# Fitting an antibody to a charged site on a DUF1922 protein

How does an antibody hold a surface crowded with lysine and arginine? Their side chains are long and flexible, and their charged tips are comfortable in water, so a binder has to repay the cost of burying them. This was the problem posed by a DUF1922 domain-containing protein from Thermoprotei.

The target sequence was: MYLIIACPRCGNYSVVRDTAKTHQCPYCGYVMRIEEASIIARAKNGKEARELILKLKTPRELRKRP

The starting antibody Fv was: VH: QVQLQESGAGLVKPSETLSLTCGVAGGSLSIYEWSWIRQPPGKGLEWIGEINFSGSTSYNPSLKSRVTISVDTSKSQFSLKLSSVTAADTAVYYCARASLLGSTDGVIQYWGQGTLVTVSS VL: DIQMTQSPSILSASVGDRVTITCRASQSIGKELAWYQQKPGKAPTLVIYDASTLQSGVPSRFSGTESGTEFTLTISSLQPDDFATYYCQQYSRSTQTFGQGTKLEIK

The two are predicted to dock like this:
Amino acid sequence: MYLIIACPRCGNYSVVRDTAKTHQCPYCGYVMRIEEASIIARAKNGKEARELILKLKTPRELRKRP
Amino acid sequence: QVQLQESGAGLVKPSETLSLTCGVAGGSLSIYEWSWIRQPPGKGLEWIGEINFSGSTSYNPSLKSRVTISVDTSKSQFSLKLSSVTAADTAVYYCARASLLGSTDGVIQYWGQGTLVTVSS
Amino acid sequence: DIQMTQSPSILSASVGDRVTITCRASQSIGKELAWYQQKPGKAPTLVIYDASTLQSGVPSRFSGTESGTEFTLTISSLQPDDFATYYCQQYSRSTQTFGQGTKLEIK
């Protein structure tokens, strides 16, 4: 199981395994404890987690044909 | 389980702005699409538009000039404003959660109970 | 925009009947088509997505098929609980559209 989390320092989304205790934000370097992290969603696998993050950044008008 | 609840004034005067809020319980606003759909009494369904957690919107072109959808993540709410209403805007308004996953991107998974908004002079 | 045309507008049938409702897209939408059931005074509920996949908890008497731009919803043996209005929805484009609805009523 994977967690999609928002960095408390920069707000960027990243993926971490649900077994992790800490996670370093790949964007700003902030190290957070997972028990205190803002969990945005859960995903079965990394592919699903990355798809969800990408779609958060992309409005429907850009993901779908008019 | 996620629960959706529409709220707002049920009566709006012509030319004024219809304003509704959808409260989301049983989870955060997360990475789903949050939609508004309406149904005039005795008629079919019309997609109004949607917003995601990051605030990106997409609107039905027939309504786009009059519609604003917004999200307040601190309150777990998203809202609809429809300006310059006429009697044609009388409908049951639903808020809803739509899938973002794979080929199901746009499938409406959960609907609120709906709230009737009447536009009357 | 993709126009979704449902037929028939009203379908009268008896318990135990096999019924078929049709939805036609004005352009190709692949399999990005969902079916919803709505009972009077209630919100719609999802029946089928991706043209033929049953939503969890939906009875197996419901099925969906796709051929080109024509989509069908079939109920193999109609039950009293199935009398409702049915809508198709395409989600292939940036603008989502619904069919006009088919009211399935007791004969």

Binder residues are marked HC for the heavy chain or LC for the light chain, and unmarked residues belong to the target. Numbering runs sequentially along each chain. Each mutant was compared with the parent sequence, meaning the best design up to that point. All structures and binding outcomes were computational estimates, and none was measured.

## 1. HC 101 and LC 96

The first mutant combined L to Y at HC position 101, in CDR-H3, with Q to L at LC position 96, in CDR-L3. The leucine had rested against the target's E48 and L52, and the glutamine against R60.

The pair was predicted to boost binding, and this mutant became the parent sequence. HC Y101 kept L52 and hydrogen-bonded to the R42 backbone, while LC L96 stayed on R60. Nearby, HC E50 gained a salt bridge to R60 and HC S58 bonded to the backbone of R60 and E61, although HC D105 lost K64 and LC Y91 lost its bond to R60. Neither mutation could be credited alone.

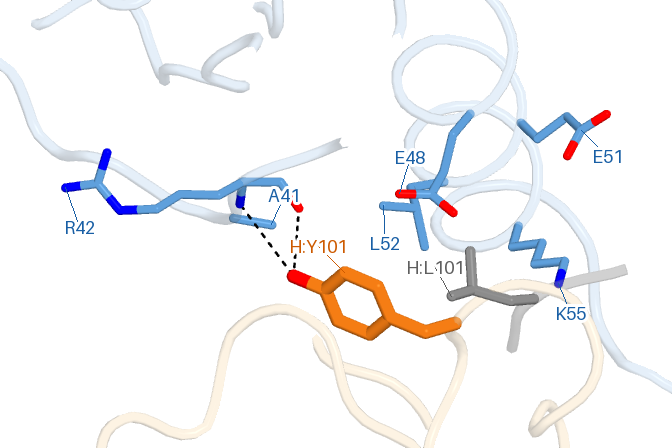
L to Y at HC position 101 is shown near R42, E48 and L52, with the old side chain gray, the new one orange and target residues blue. Dashes in these pictures mark polar contacts in a single prediction; the text goes by what most predictions agree on, which may be fewer bonds.

## 2. HC 50 and HC 106

Next came E to Y at HC position 50, in CDR-H2, and G to T at HC position 106, in CDR-H3. The glutamate had formed a salt bridge with R60, which the glycine only grazed.

This combination was computed to be strongly unfavorable and was dropped. No reliable bound structure emerged. Removing a countercharge while adding bulk around R60 was a plausible cause.

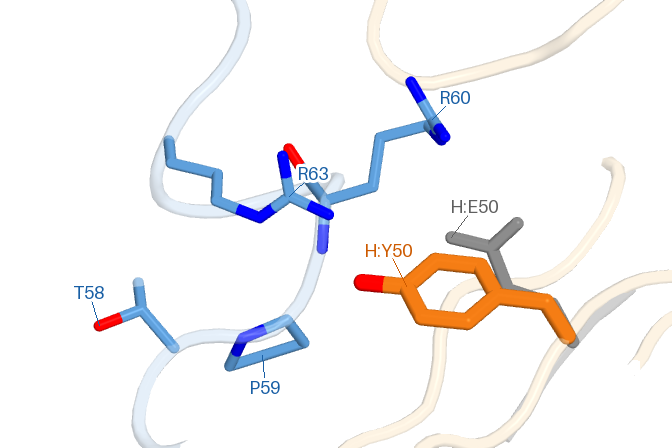
E to Y at HC position 50 is overlaid on the parent's pose near target P59, R60 and R63.

## 3. HC 102

The mutation G to Q at HC position 102 added a side chain where CDR-H3 had just brushed K55.

Predicted binding was essentially unchanged, so the glycine stayed. The glutamine only skimmed E48, E51 and K55, and probably remained too exposed to water to contribute much.

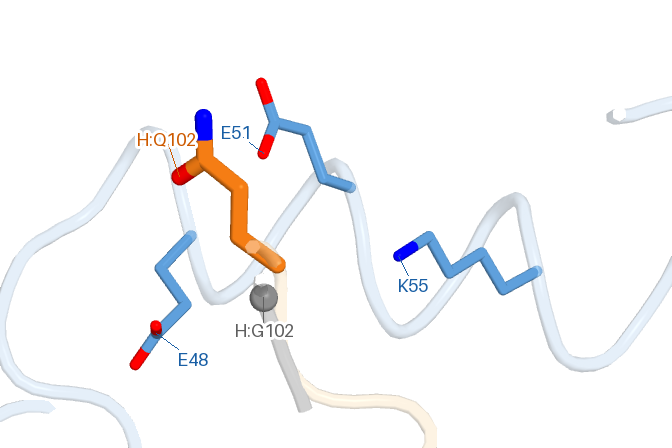
G to Q at HC position 102 is shown with target E48, E51 and K55.

## 4. HC 58 and HC 105

This mutant carried S to P at HC position 58, in CDR-H2, and D to L at HC position 105, in CDR-H3. The serine had hydrogen-bonded to the backbone of R60 and E61, and the aspartate had formed salt bridges with K55, R60 and R63.

Together they were predicted to diminish binding sharply, and neither was kept. The binding geometry was uncertain, but proline lacks a hydroxyl and leucine lacks a charge, so either could have removed a polar anchor.

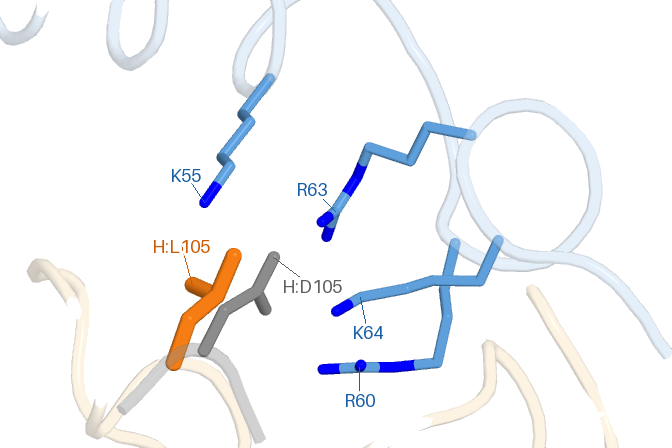
D to L at HC position 105 is overlaid on the parent's pose among target K55, R60, R63 and K64.

## 5. HC 59 and HC 100

Here Y to R at HC position 59 accompanied L to D at HC position 100. The CDR-H2 tyrosine had lightly touched E61. The CDR-H3 leucine had lain against K55 and hydrogen-bonded to it through its own backbone.

The result was computed to be unfavorable, and the parent sequence stood. Although both new charges looked complementary to their neighbors, no dependable pose supported such pairing. Lost nonpolar surface may have mattered more.

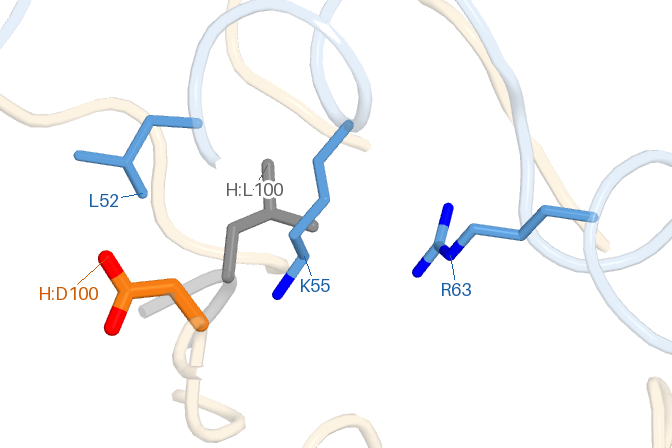
L to D at HC position 100 is shown beside target L52, K55 and R63.

## 6. HC 58

A single mutation, S to K at HC position 58, replaced the serine that bonded to the backbone of R60 and E61.

Lysine was predicted to diminish binding and was set aside. Its placement was unresolved, but a long cation would probably be a poor substitute for a short hydroxyl so near the target's backbone.

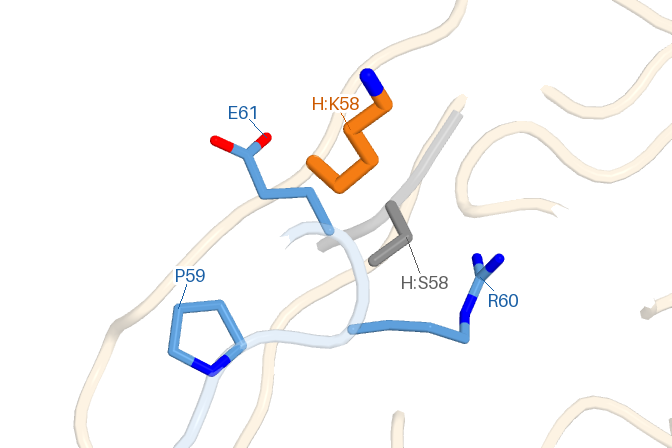
S to K at HC position 58 is shown with target P59, R60 and E61.

## 7. HC 58 and HC 100

Aromatic rings entered through S to Y at HC position 58 and L to F at HC position 100. The serine had held the backbone of R60 and E61, and the leucine had contacted K55.

The double mutant was computed to be unfavorable and went no further. With no trustworthy structure, crowding by either ring remained a conjecture.

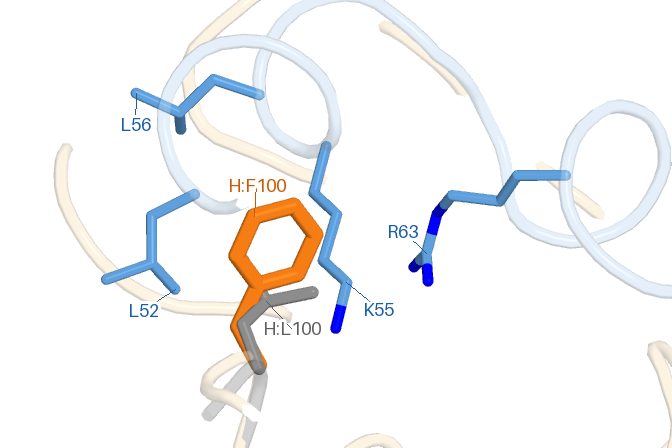
L to F at HC position 100 is overlaid on the parent's pose near target L52, K55 and L56.

## 8. HC 31

In CDR-H1, I to G at HC position 31 removed a side chain that had nestled against I40, A41, L52 and L56.

The deletion of that side chain was predicted to boost binding, and glycine entered the parent sequence. It made only glancing contact with I40, A41 and L56, so the contacts did not explain the gain. Perhaps the loop benefited from extra room or backbone freedom.

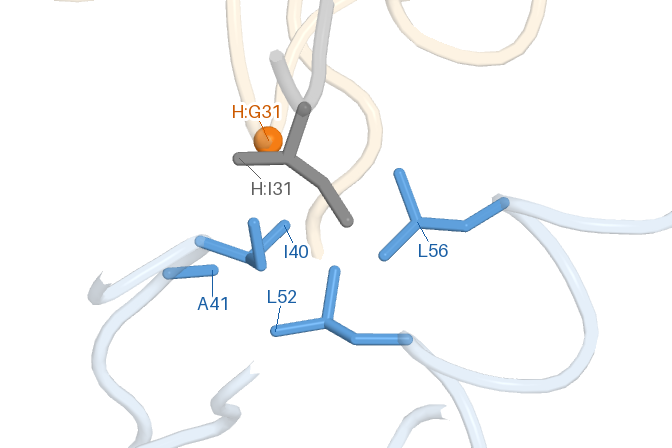
I to G at HC position 31 is shown against target I40, A41, L52 and L56.

## 9. HC 56

The mutation S to Y at HC position 56 enlarged a CDR-H2 residue that had scarcely reached P59.

The change was computed to be about neutral, and serine was retained. Tyrosine lay against K57 and P59, and HC L100 picked up L52, but the added contact apparently did little more than repay the cost of placing the ring.

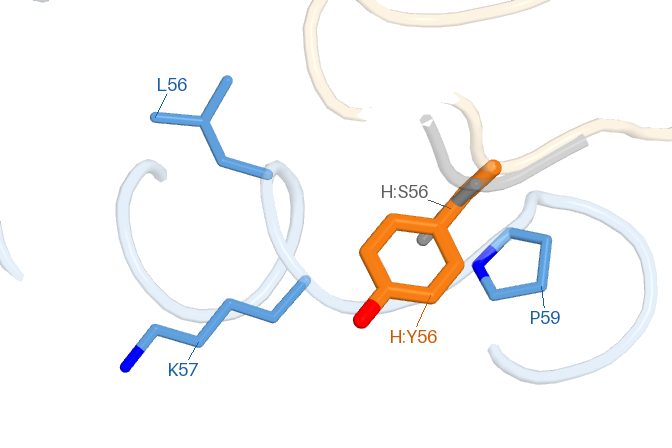
S to Y at HC position 56 is shown with target L56, K57 and P59.

## 10. LC 93

In CDR-L3, R to Q at LC position 93 removed a positive charge close to the target's R65. The arginine had also leaned on R65 and P66 and hydrogen-bonded to the P66 backbone.

This mutation was predicted to diminish binding, so arginine stayed. The complex could not be modelled with confidence, but the arginine's contacts may have outweighed its repulsion.

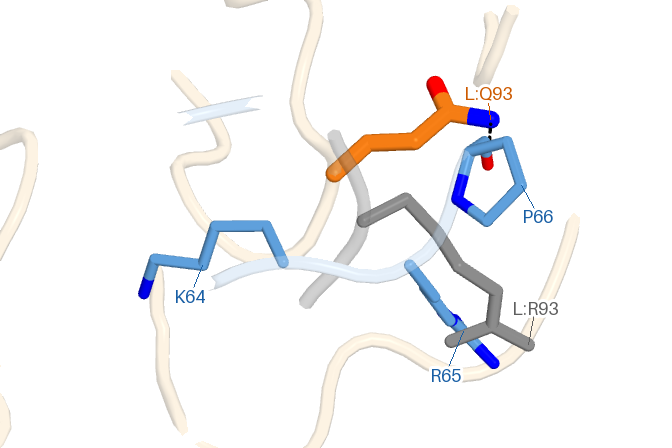
R to Q at LC position 93 is shown beside target K64, R65 and P66.

## 11. HC 54 and HC 99

This mutant paired S to Q at HC position 54, in CDR-H2, with S to N at HC position 99, in CDR-H3. The former serine had hydrogen-bonded to the L56 backbone, while the latter had no lasting target contact.

The pair was computed to be strongly favorable, and both were carried forward. HC Q54 settled against K57, and HC N99 just reached R60. Elsewhere, HC S30 moved from I40 to G11, the HC G31 backbone bonded to Y13, and HC E33 gained a salt bridge to R60. This suggested a broader reseating of the interface, which could not be assigned to either mutation.

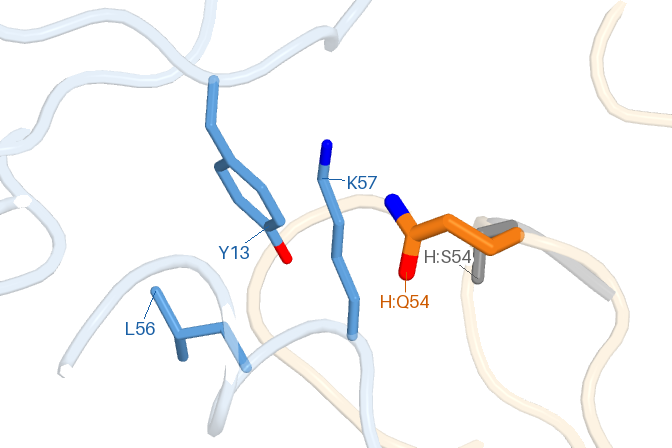
S to Q at HC position 54 is shown near target Y13, L56 and K57, with the old binder overlaid on the new pose.

## 12. HC 31

With G to K at HC position 31, a long side chain replaced the glycine whose backbone bonded to Y13.

A large loss of binding was predicted, and glycine remained. The lysine lay against I40, the Y13 bond passed to HC S30, and HC E33 lost its salt bridge to R60. As with isoleucine, bulk here may have kept the loop from its preferred seat.

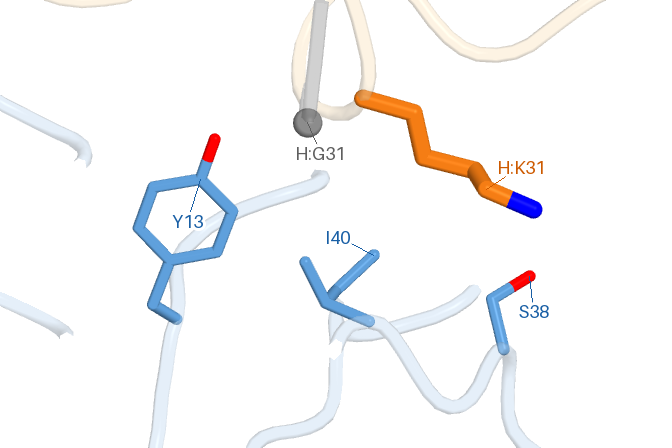
G to K at HC position 31 is shown with target Y13, S38 and I40.

## 13. HC 31 and HC 58

Next, G to S at HC position 31 was joined by S to R at HC position 58. The old residues had hydrogen-bonded to Y13 and to the backbone of R60 and E61, respectively.

Computed to be highly unfavorable, this mutant was discarded. It gave no credible pose. Arginine may have shared lysine's difficulty at HC position 58, but the new serine's part could not be separated.

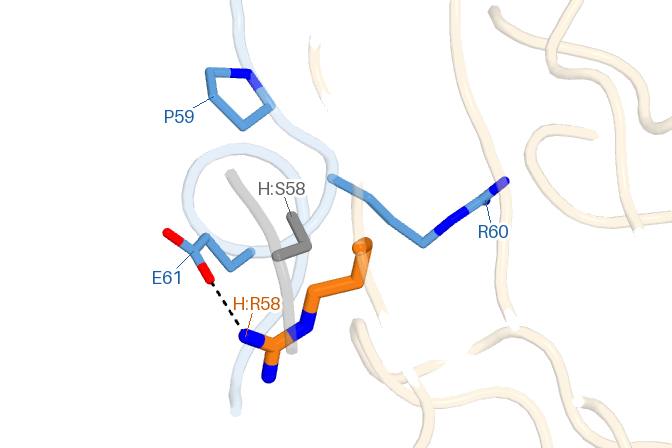
S to R at HC position 58 is shown near target P59, R60 and E61.

## 14. HC 54 and LC 93

This mutant combined Q to W at HC position 54 with R to Y at LC position 93. The glutamine had touched K57, and the arginine R65 and P66.

The mutations were predicted to diminish binding and were not adopted. Tryptophan spanned Y13 and K57, and tyrosine hydrogen-bonded to R65. However, the P66 contact disappeared and HC S58 no longer rested on E61, losses that may have outweighed the additions.

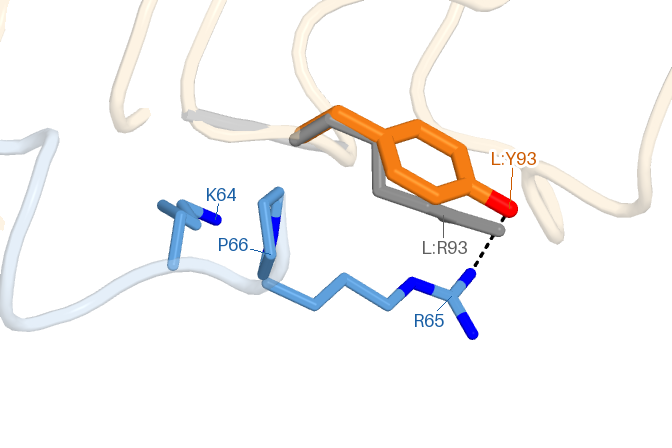
R to Y at LC position 93 is shown with target K64, R65 and P66.

## 15. HC 101

The mutation Y to L at HC position 101 restored the starting residue. In the parent sequence, the tyrosine now sat against A41 and L56.

The reversion was predicted to boost binding greatly and was kept. Leucine fitted against K55 and L56, while K55 regained a hydrogen bond to the HC L100 backbone and a salt bridge to HC D105. The smaller side chain probably let CDR-H3 settle against the helix. This hinted that LC L96 had driven the first mutant's gain, though the surroundings had since changed.

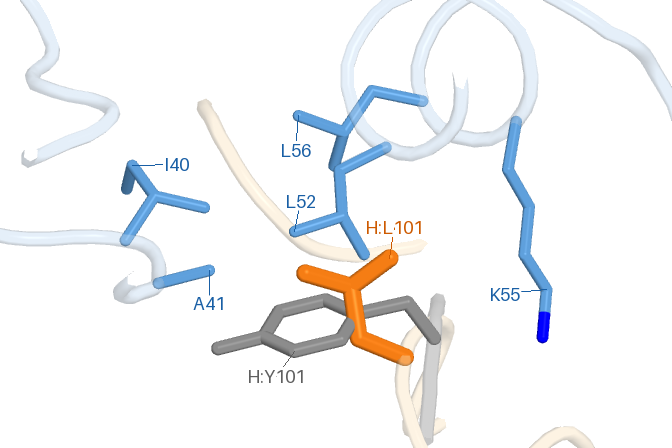
Y to L at HC position 101 is shown among target A41, L52, K55 and L56.

## What the predictions favored

The best design was mutant 15, predicted to bind far better than the start. It retained I to G at HC position 31, S to Q at HC position 54, S to N at HC position 99 and Q to L at LC position 96.

Its sequence was: VH: QVQLQESGAGLVKPSETLSLTCGVAGGSLSGYEWSWIRQPPGKGLEWIGEINFQGSTSYNPSLKSRVTISVDTSKSQFSLKLSSVTAADTAVYYCARANLLGSTDGVIQYWGQGTLVTVSS VL: DIQMTQSPSILSASVGDRVTITCRASQSIGKELAWYQQKPGKAPTLVIYDASTLQSGVPSRFSGTESGTEFTLTISSLQPDDFATYYCQQYSRSTLTFGQGTKLEIK

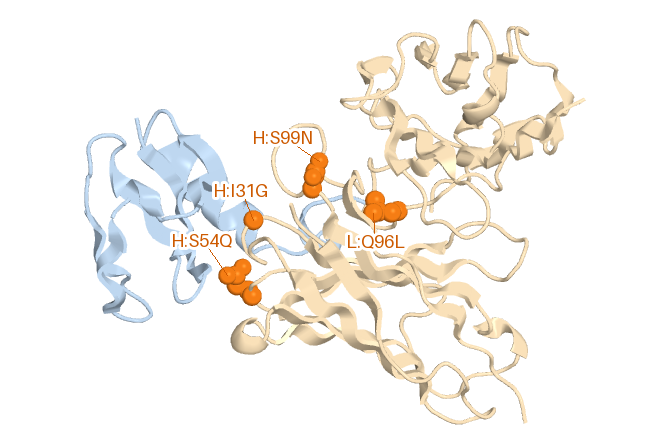
The whole final complex is shown with the target pale blue, the binder pale orange and side chains that differ from the start as orange spheres.

The predictions favored carboxylates facing the target's basic cluster. HC E33 paired with R60 and R63, HC E50 with R60, HC D105 with K55, R60, R63 and K64, and LC E32 with K64. Leucines supplied the neighboring nonpolar contact, with HC L100 and HC L101 along K55 and L56, and LC L96 against R60.

Near the target's backbone, a short hydroxyl was preferred at HC position 58, and beside Y13, glycine was preferred at HC position 31. The models also favored HC Q54 and HC N99 as a pair, and arginine at LC position 93 despite its like-charged neighbor.

They argued against bulk at HC positions 31 and 58 and, on the evidence of double mutants only, against replacing HC E50, HC D105 or HC L100. Larger side chains at HC positions 56 and 102 brought no predicted benefit.